Client: The target is a Rap1a immunity protein domain-containing protein from Alphaproteobacteria: MRSVLIAAIATAGITGAAQADNYKAMDLMSPCQEADNSARWGEAAETECEQYINGFVAALKATGNAGAGSMICPPEQNTPDEVRWAFMRWVHQDFSPRREMHASEALMETMKEAFPCN

My starting antibody Fv, numbered sequentially along each chain, is: VH: EVQLVESGGGLVKPGGSLKLSCTASGFTFSNYNMSWVRQTPEKRLEWVAFINSNGTKKYYPDTVKGRFTISRDNAENTLYLQMSSLKSEDTAIYYCARELRYHFDYWGLGTTLTVSS VL: DIQMTQSPSSLSASLGGRVTITCKASQDIYKFVAWYQHKPGKGPRLLIHYSSKLQPGIPSRFSGSGSGRDYSFSISNLEPEDVATYYCLQSLVGYSFGAGTKLELK

The two are predicted to dock like this:
Amino acid sequence: MRSVLIAAIATAGITGAAQADNYKAMDLMSPCQEADNSARWGEAAETECEQYINGFVAALKATGNAGAGSMICPPEQNTPDEVRWAFMRWVHQDFSPRREMHASEALMETMKEAFPCN
Amino acid sequence: EVQLVESGGGLVKPGGSLKLSCTASGFTFSNYNMSWVRQTPEKRLEWVAFINSNGTKKYYPDTVKGRFTISRDNAENTLYLQMSSLKSEDTAIYYCARELRYHFDYWGLGTTLTVSS
Amino acid sequence: DIQMTQSPSSLSASLGGRVTITCKASQDIYKFVAWYQHKPGKGPRLLIHYSSKLQPGIPSRFSGSGSGRDYSFSISNLEPEDVATYYCLQSLVGYSFGAGTKLELK
């Protein structure tokens, strides 16, 4: 029982790499660009962008990778909006390769550039 | 009410130095990136310096790099521009500008620098 | 460096009319464009950012559009207070302003 469960868990865990690669910077870019631009996509697009960014920032804080003494100091006011604008700008500064990055890696590079600590 | 008040402009000879100040009020200064932007006598607008909210990133165009230094004192809500090796083409009105979403949303009234023999 | 070519350099128009000003970027700038109004003795005033987003407190008769390299700014129902010089700004890589458009009333 225990050996079979461990083997099954290890085999199932391998699928994470392909799924982790599926959400690219361009996939996050779409809802982030549309968040303020059209009544047609309105609150739903804004919610997807905001929730991804808020979750990313919360994970950095929870793991000790954000705040004083770390490399990244997220904005304290209007966090999802400021990170969204920094992300859109950063990706477009070198769009061809950056659009293909994992969204979380693009956000990490964005925050290192835009929101460094001392 | 957001206010930005520049000071320290004046008449300087070529090769001279001058330090501009900008006092900010009506917002949390330490949350915002800041820039200096100048208007030439020909009425062109030119960005000349950028500093991020905590002062760890500073950027300059090639026209002033090595001669101008932007700095900030977040405890005093004050932005600075130290200018050296001044040239006649540095003659301009210098504006303090607050950055939001990578655009300058509030500007001061400006302070005038004249570089003349 | 990203260059912004602004046209025309000057305009003359009647009260209540409509004017359009254009800026062309030397490369794609992905809507990182702002439009400013500048009157003598004052600091520039942000009207529009991200190509089309109206700044709070700015009347809806001001509008902007564009994508890629080509951007436009329009004023409808012209009023005397609209006499000013108008500038575009790209903010994708550094900051570059257009040369400006002086608006006068007939």

Consultant: All structures and binding effects here are computed predictions, not measurements.

Client: Is binding enhanced by heavy N to H at position 52, light Y to V at 30 and light F to I at 32?

Consultant: No, predicted binding is greatly diminished, with no reliable pose. Heavy N52 only grazes the target, but light Y30 rests against target H92 and F95, and light F32 against W85, M88 and R89. Smaller branched side chains may cover this helical surface poorly.

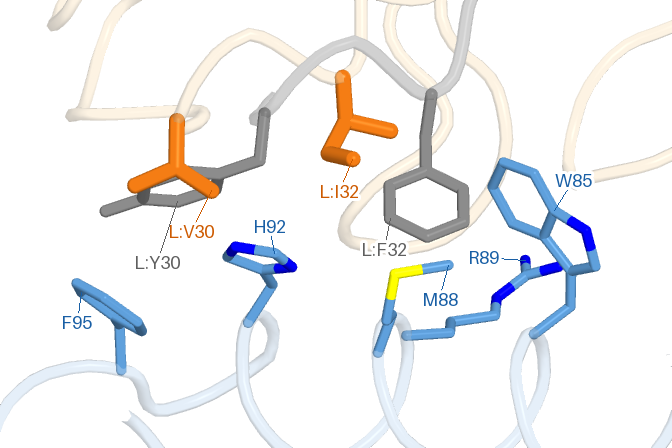
Light F32I and Y30V beside target W85, M88, R89, H92 and F95, with old side chains gray, new ones orange and target residues blue. Only one of the repeated predictions is pictured each time, with dashes for its possible hydrogen bonds; the text follows the consensus of the predictions, so the two can differ.

Client: Is the mutant with heavy T to S at 56, light Y to F at 30 and light G to L at 94 stronger or weaker?

Consultant: Stronger, as modelled, so it becomes the parent sequence. Heavy S56 still meets target N118, light F30 keeps target H92 and F95 without a hydroxyl, and light 94 still only brushes target R89. Heavy N54 gains a backbone hydrogen bond to target N118, which may help, though no single edit can take credit.

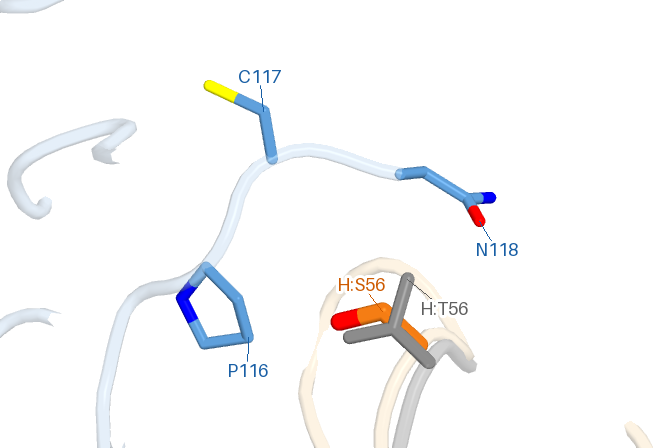
Heavy T56S near target P116, C117 and N118.

Client: How would heavy N to H at 54 and light F to M at 30 change engagement?

Consultant: They sharply weaken predicted engagement. Heavy N54 hydrogen-bonds to target P116 and N118, whereas histidine merely lies against C117. Light M30 keeps target H92 but loses F95. Either loss could matter.

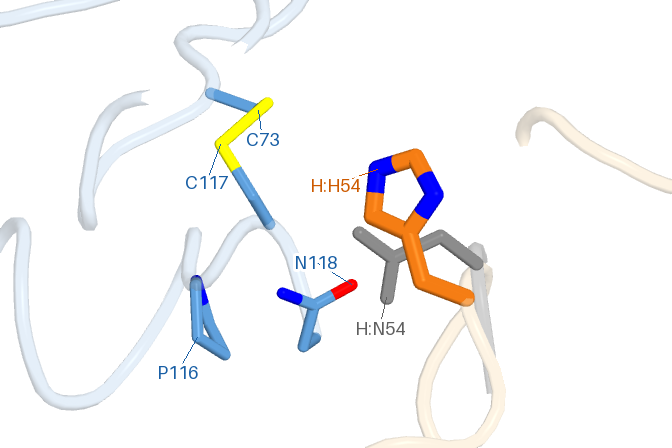
Heavy N54H near target C73, P116, C117 and N118.

Client: Do heavy N to L at 31, heavy N to D at 54 and light L to P at 92 leave binding unchanged?

Consultant: No, computed binding drops steeply, and placement becomes uncertain. Leucine cannot reproduce heavy N31's hydrogen bond to target Q77, and aspartate lacks heavy N54's side-chain donor. Proline may distort the light CDR3 backbone, where L92 hydrogen-bonds to target R89 and Q93.

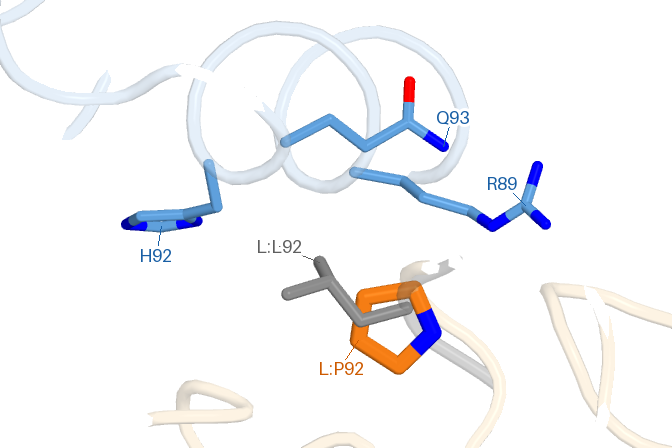
Light L92P overlaid on the parent pose, near target R89, H92 and Q93.

Client: I need something at least as good as the parent sequence. Does heavy R to H at 101 with light V to I at 93 clear that bar?

Consultant: Yes, it is predicted to surpass it, and both edits carry forward. Heavy 101, in CDR3, trades a salt bridge with target D81 for hydrogen bonds to D81, E82 and W85, while still lying against W85. Light I93 rests on target Q93, which valine hardly reached. These gains plausibly outweigh light L92's lost packing against target R89.

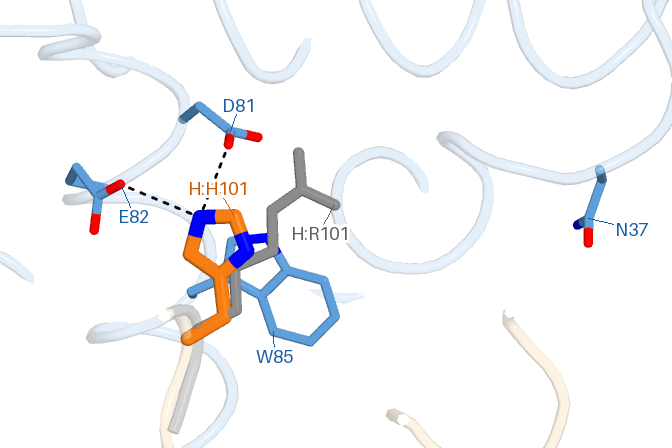
Heavy R101H near target N37, D81, E82 and W85.

Client: Do heavy N to D at 52, heavy Y to L at 102 and light L to P at 94 enhance binding?

Consultant: No, predicted binding is much diminished, without a dependable pose. Heavy N52 and light L94 scarcely contact the target, while heavy Y102 covers target W85, A86 and R89. Losing that ring is one suspect, alongside the new charge and the proline.

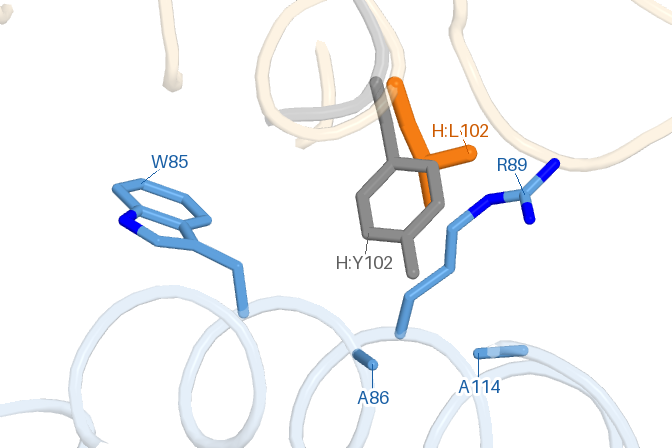
Heavy Y102L overlaid on the parent pose, near target W85, A86, R89 and A114.

Client: Do heavy Y to T at 102 and light F to I at 30 make a stronger or weaker binder?

Consultant: Far weaker in the prediction, with no settled placement. Both edits replace rings with short branched side chains, probably stripping cover from target W85, A86 and R89, and from H92 and F95.

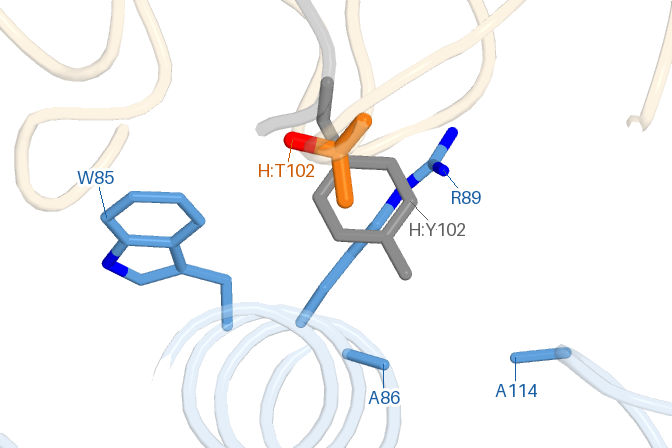
Heavy Y102T near target W85, A86, R89 and A114.

Client: How would heavy K to I at 57 change engagement?

Consultant: It strengthens modelled engagement and joins the parent sequence. This CDR2 residue keeps its contact with target P116 but gives up a salt bridge to E113, and heavy Y59 loses its hydrogen bond to that glutamate too. The contacts alone don't explain the gain; perhaps a hydrophobic side chain suits the proline ring better.

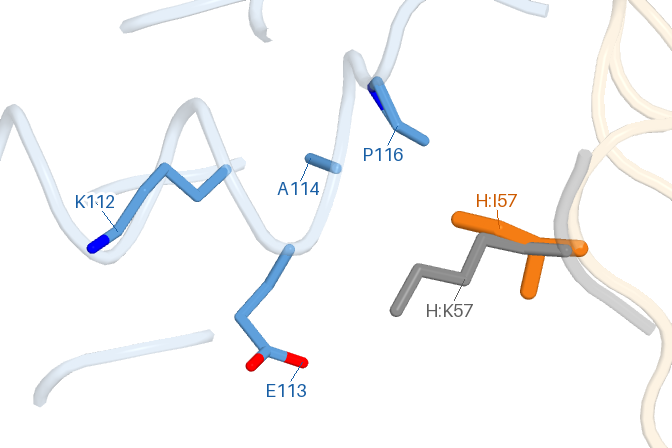
Heavy K57I near target K112, E113, A114 and P116.

Client: Is binding unchanged by three heavy edits, I to K at 57, E to S at 99 and Y to W at 102?

Consultant: No, predicted binding goes far down, and the pose is unreliable. Lysine undoes the previous gain, and tryptophan may fit poorly where tyrosine meets target W85, A86 and R89. Heavy E99 has no consistent target contact, though it might support its loop.

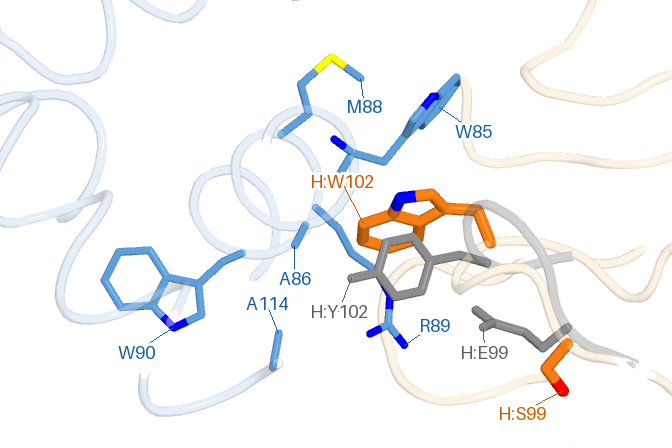
Heavy Y102W and E99S overlaid on the parent pose, near target W85, A86, M88, R89, W90 and A114.

Client: Does the mutant with heavy I to A at 57, heavy Y to R at 102 and light F to W at 30 at least match the parent sequence?

Consultant: No, it is expected to fall far short, with no trustworthy pose. Alanine offers target P116 less surface, arginine brings positive charge near target R89, and tryptophan may crowd target H92 and F95. Their effects can't be separated.

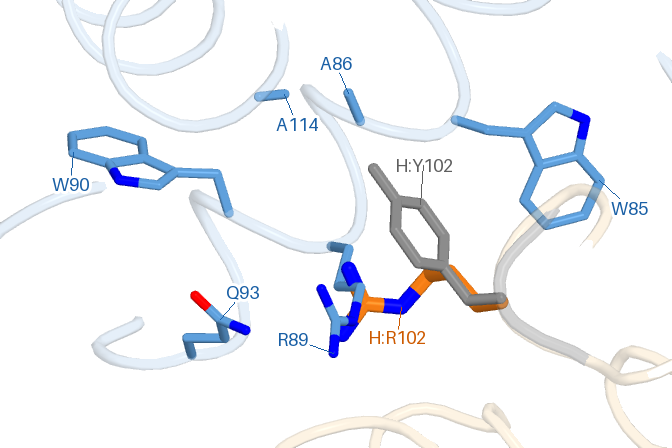
Heavy Y102R overlaid on the parent pose, near target W85, A86, R89, W90, Q93 and A114.

Client: Is binding enhanced by heavy I to V at 57 with heavy Y to W at 102?

Consultant: No, computed binding is greatly diminished. Valine still touches target P116, and tryptophan still touches W85, A86 and R89, while heavy S56 loses target N118. That hardly explains so large a drop; the same neighbours may hide a poorer fit.

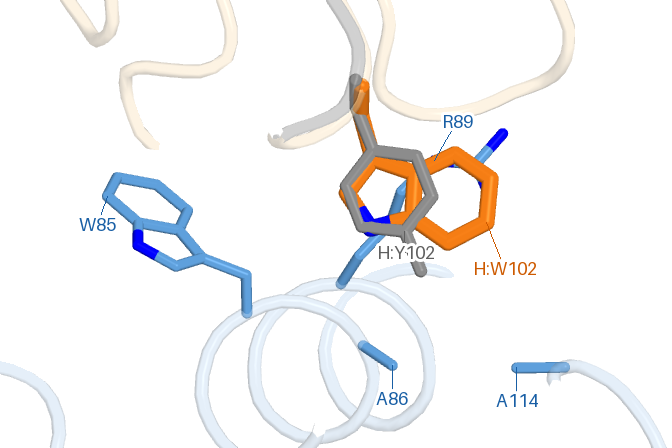
Heavy Y102W near target W85, A86, R89 and A114.

Client: Is light Y to I at 50 stronger or weaker?

Consultant: Weaker, as predicted. This CDR2 position still meets target W85, and heavy S56 gains a hydrogen bond to the target P116 backbone, but light F32 loses target M88. A flat ring probably suits the tryptophan better than a branched chain.

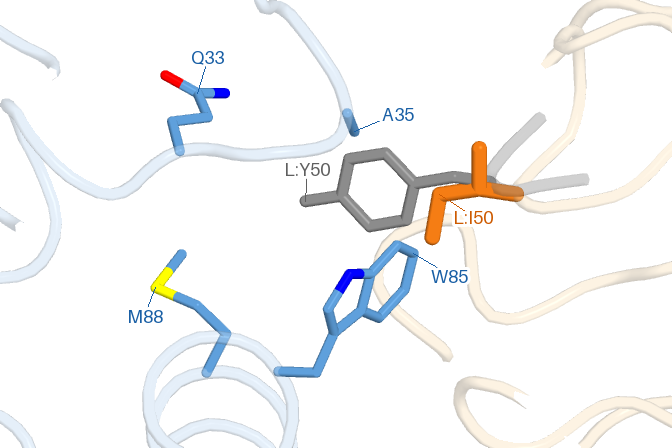
Light Y50I near target Q33, A35, W85 and M88.

Client: How would light Y to D at 50 change engagement?

Consultant: It greatly weakens predicted engagement. Aspartate still touches target W85, but light F32 loses target W85 and M88, and heavy H101 loses its bond to target D81. Heavy Y102 gains a hydrogen bond to the target A86 backbone, apparently too little compensation. A small charged group seems to suit this patch even less than isoleucine.

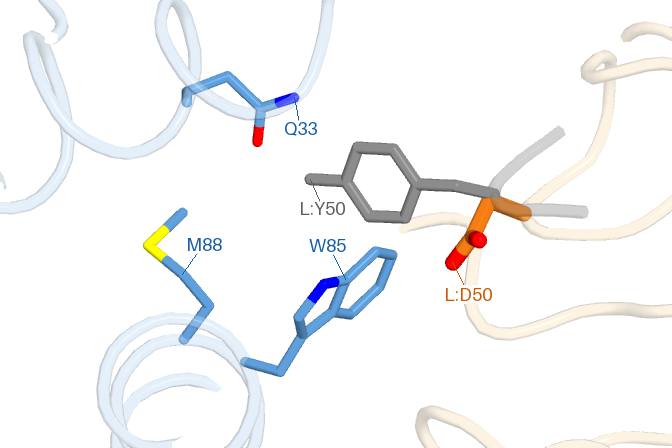
Light Y50D near target Q33, W85 and M88.

Client: Do heavy N to S at 52 and light F to Y at 32 leave binding unchanged?

Consultant: No, modelled binding goes down. Heavy 52 loses its faint contact with target A114 and P116. Light Y32 hydrogen-bonds to the target R89 backbone and reaches H92, but leaves W85 and M88. Heavy S56 and Y102 also gain hydrogen bonds to the target backbone, so the lost packing may count for more than added bonds.

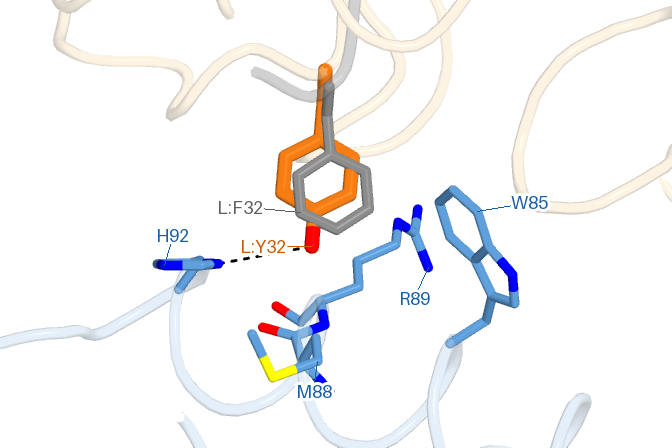
Light F32Y near target W85, M88, R89 and H92.

Client: Does heavy Y to M at 102 at least match the parent sequence?

Consultant: No, it is predicted to fall short. Methionine keeps target A86 and R89 but loses W85, although light Y50 picks up target M88. This lone edit suggests that tyrosine's ring matters, and the tryptophan mutants hint that its size does too.

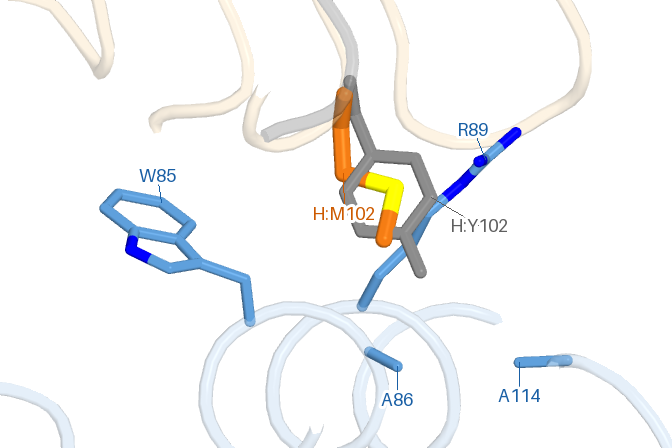
Heavy Y102M near target W85, A86, R89 and A114.

Client: Which design is best overall, and what does this target want?

Consultant: The best carries heavy S56, I57 and H101 with light F30, I93 and L94. It is predicted to bind far better than the start, with a confidently modelled interface: VH: EVQLVESGGGLVKPGGSLKLSCTASGFTFSNYNMSWVRQTPEKRLEWVAFINSNGSIKYYPDTVKGRFTISRDNAENTLYLQMSSLKSEDTAIYYCARELHYHFDYWGLGTTLTVSS VL: DIQMTQSPSSLSASLGGRVTITCKASQDIFKFVAWYQHKPGKGPRLLIHYSSKLQPGIPSRFSGSGSGRDYSFSISNLEPEDVATYYCLQSLILYSFGAGTKLELK

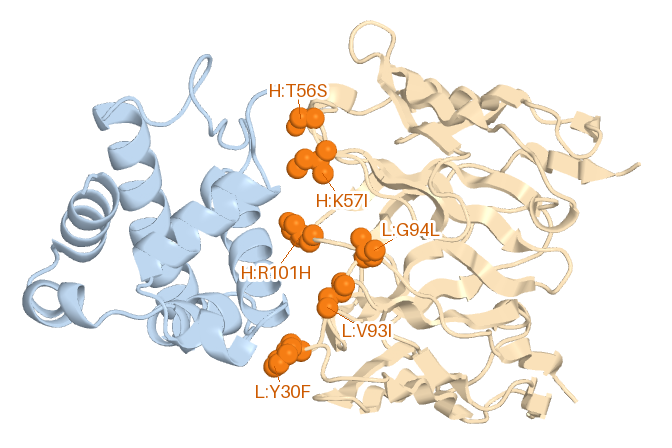
The final complex, with the target pale blue, the binder pale orange and side chains that differ from the start as orange spheres.

Consultant: The predictions favor aromatic rings along the target helix from W85 to F95: tyrosine at heavy 102 and light 50, and phenylalanine at light 30 and 32. Heavy H101 supplies hydrogen bonds to target D81, E82 and W85, while the light S91 and L92 backbone holds target R89 and Q93. At the target's C-terminal end, they favor hydrogen-bonding asparagine at heavy 54, and isoleucine at heavy 57 against P116, even at the cost of a salt bridge.

They disfavor giving up the ring at heavy 102 or light 50, especially for aspartate at the latter. Tryptophan at heavy 102, replacements for heavy N54, non-aromatic residues at light 30 and prolines in light CDR3 also look risky, though each appears only alongside other edits.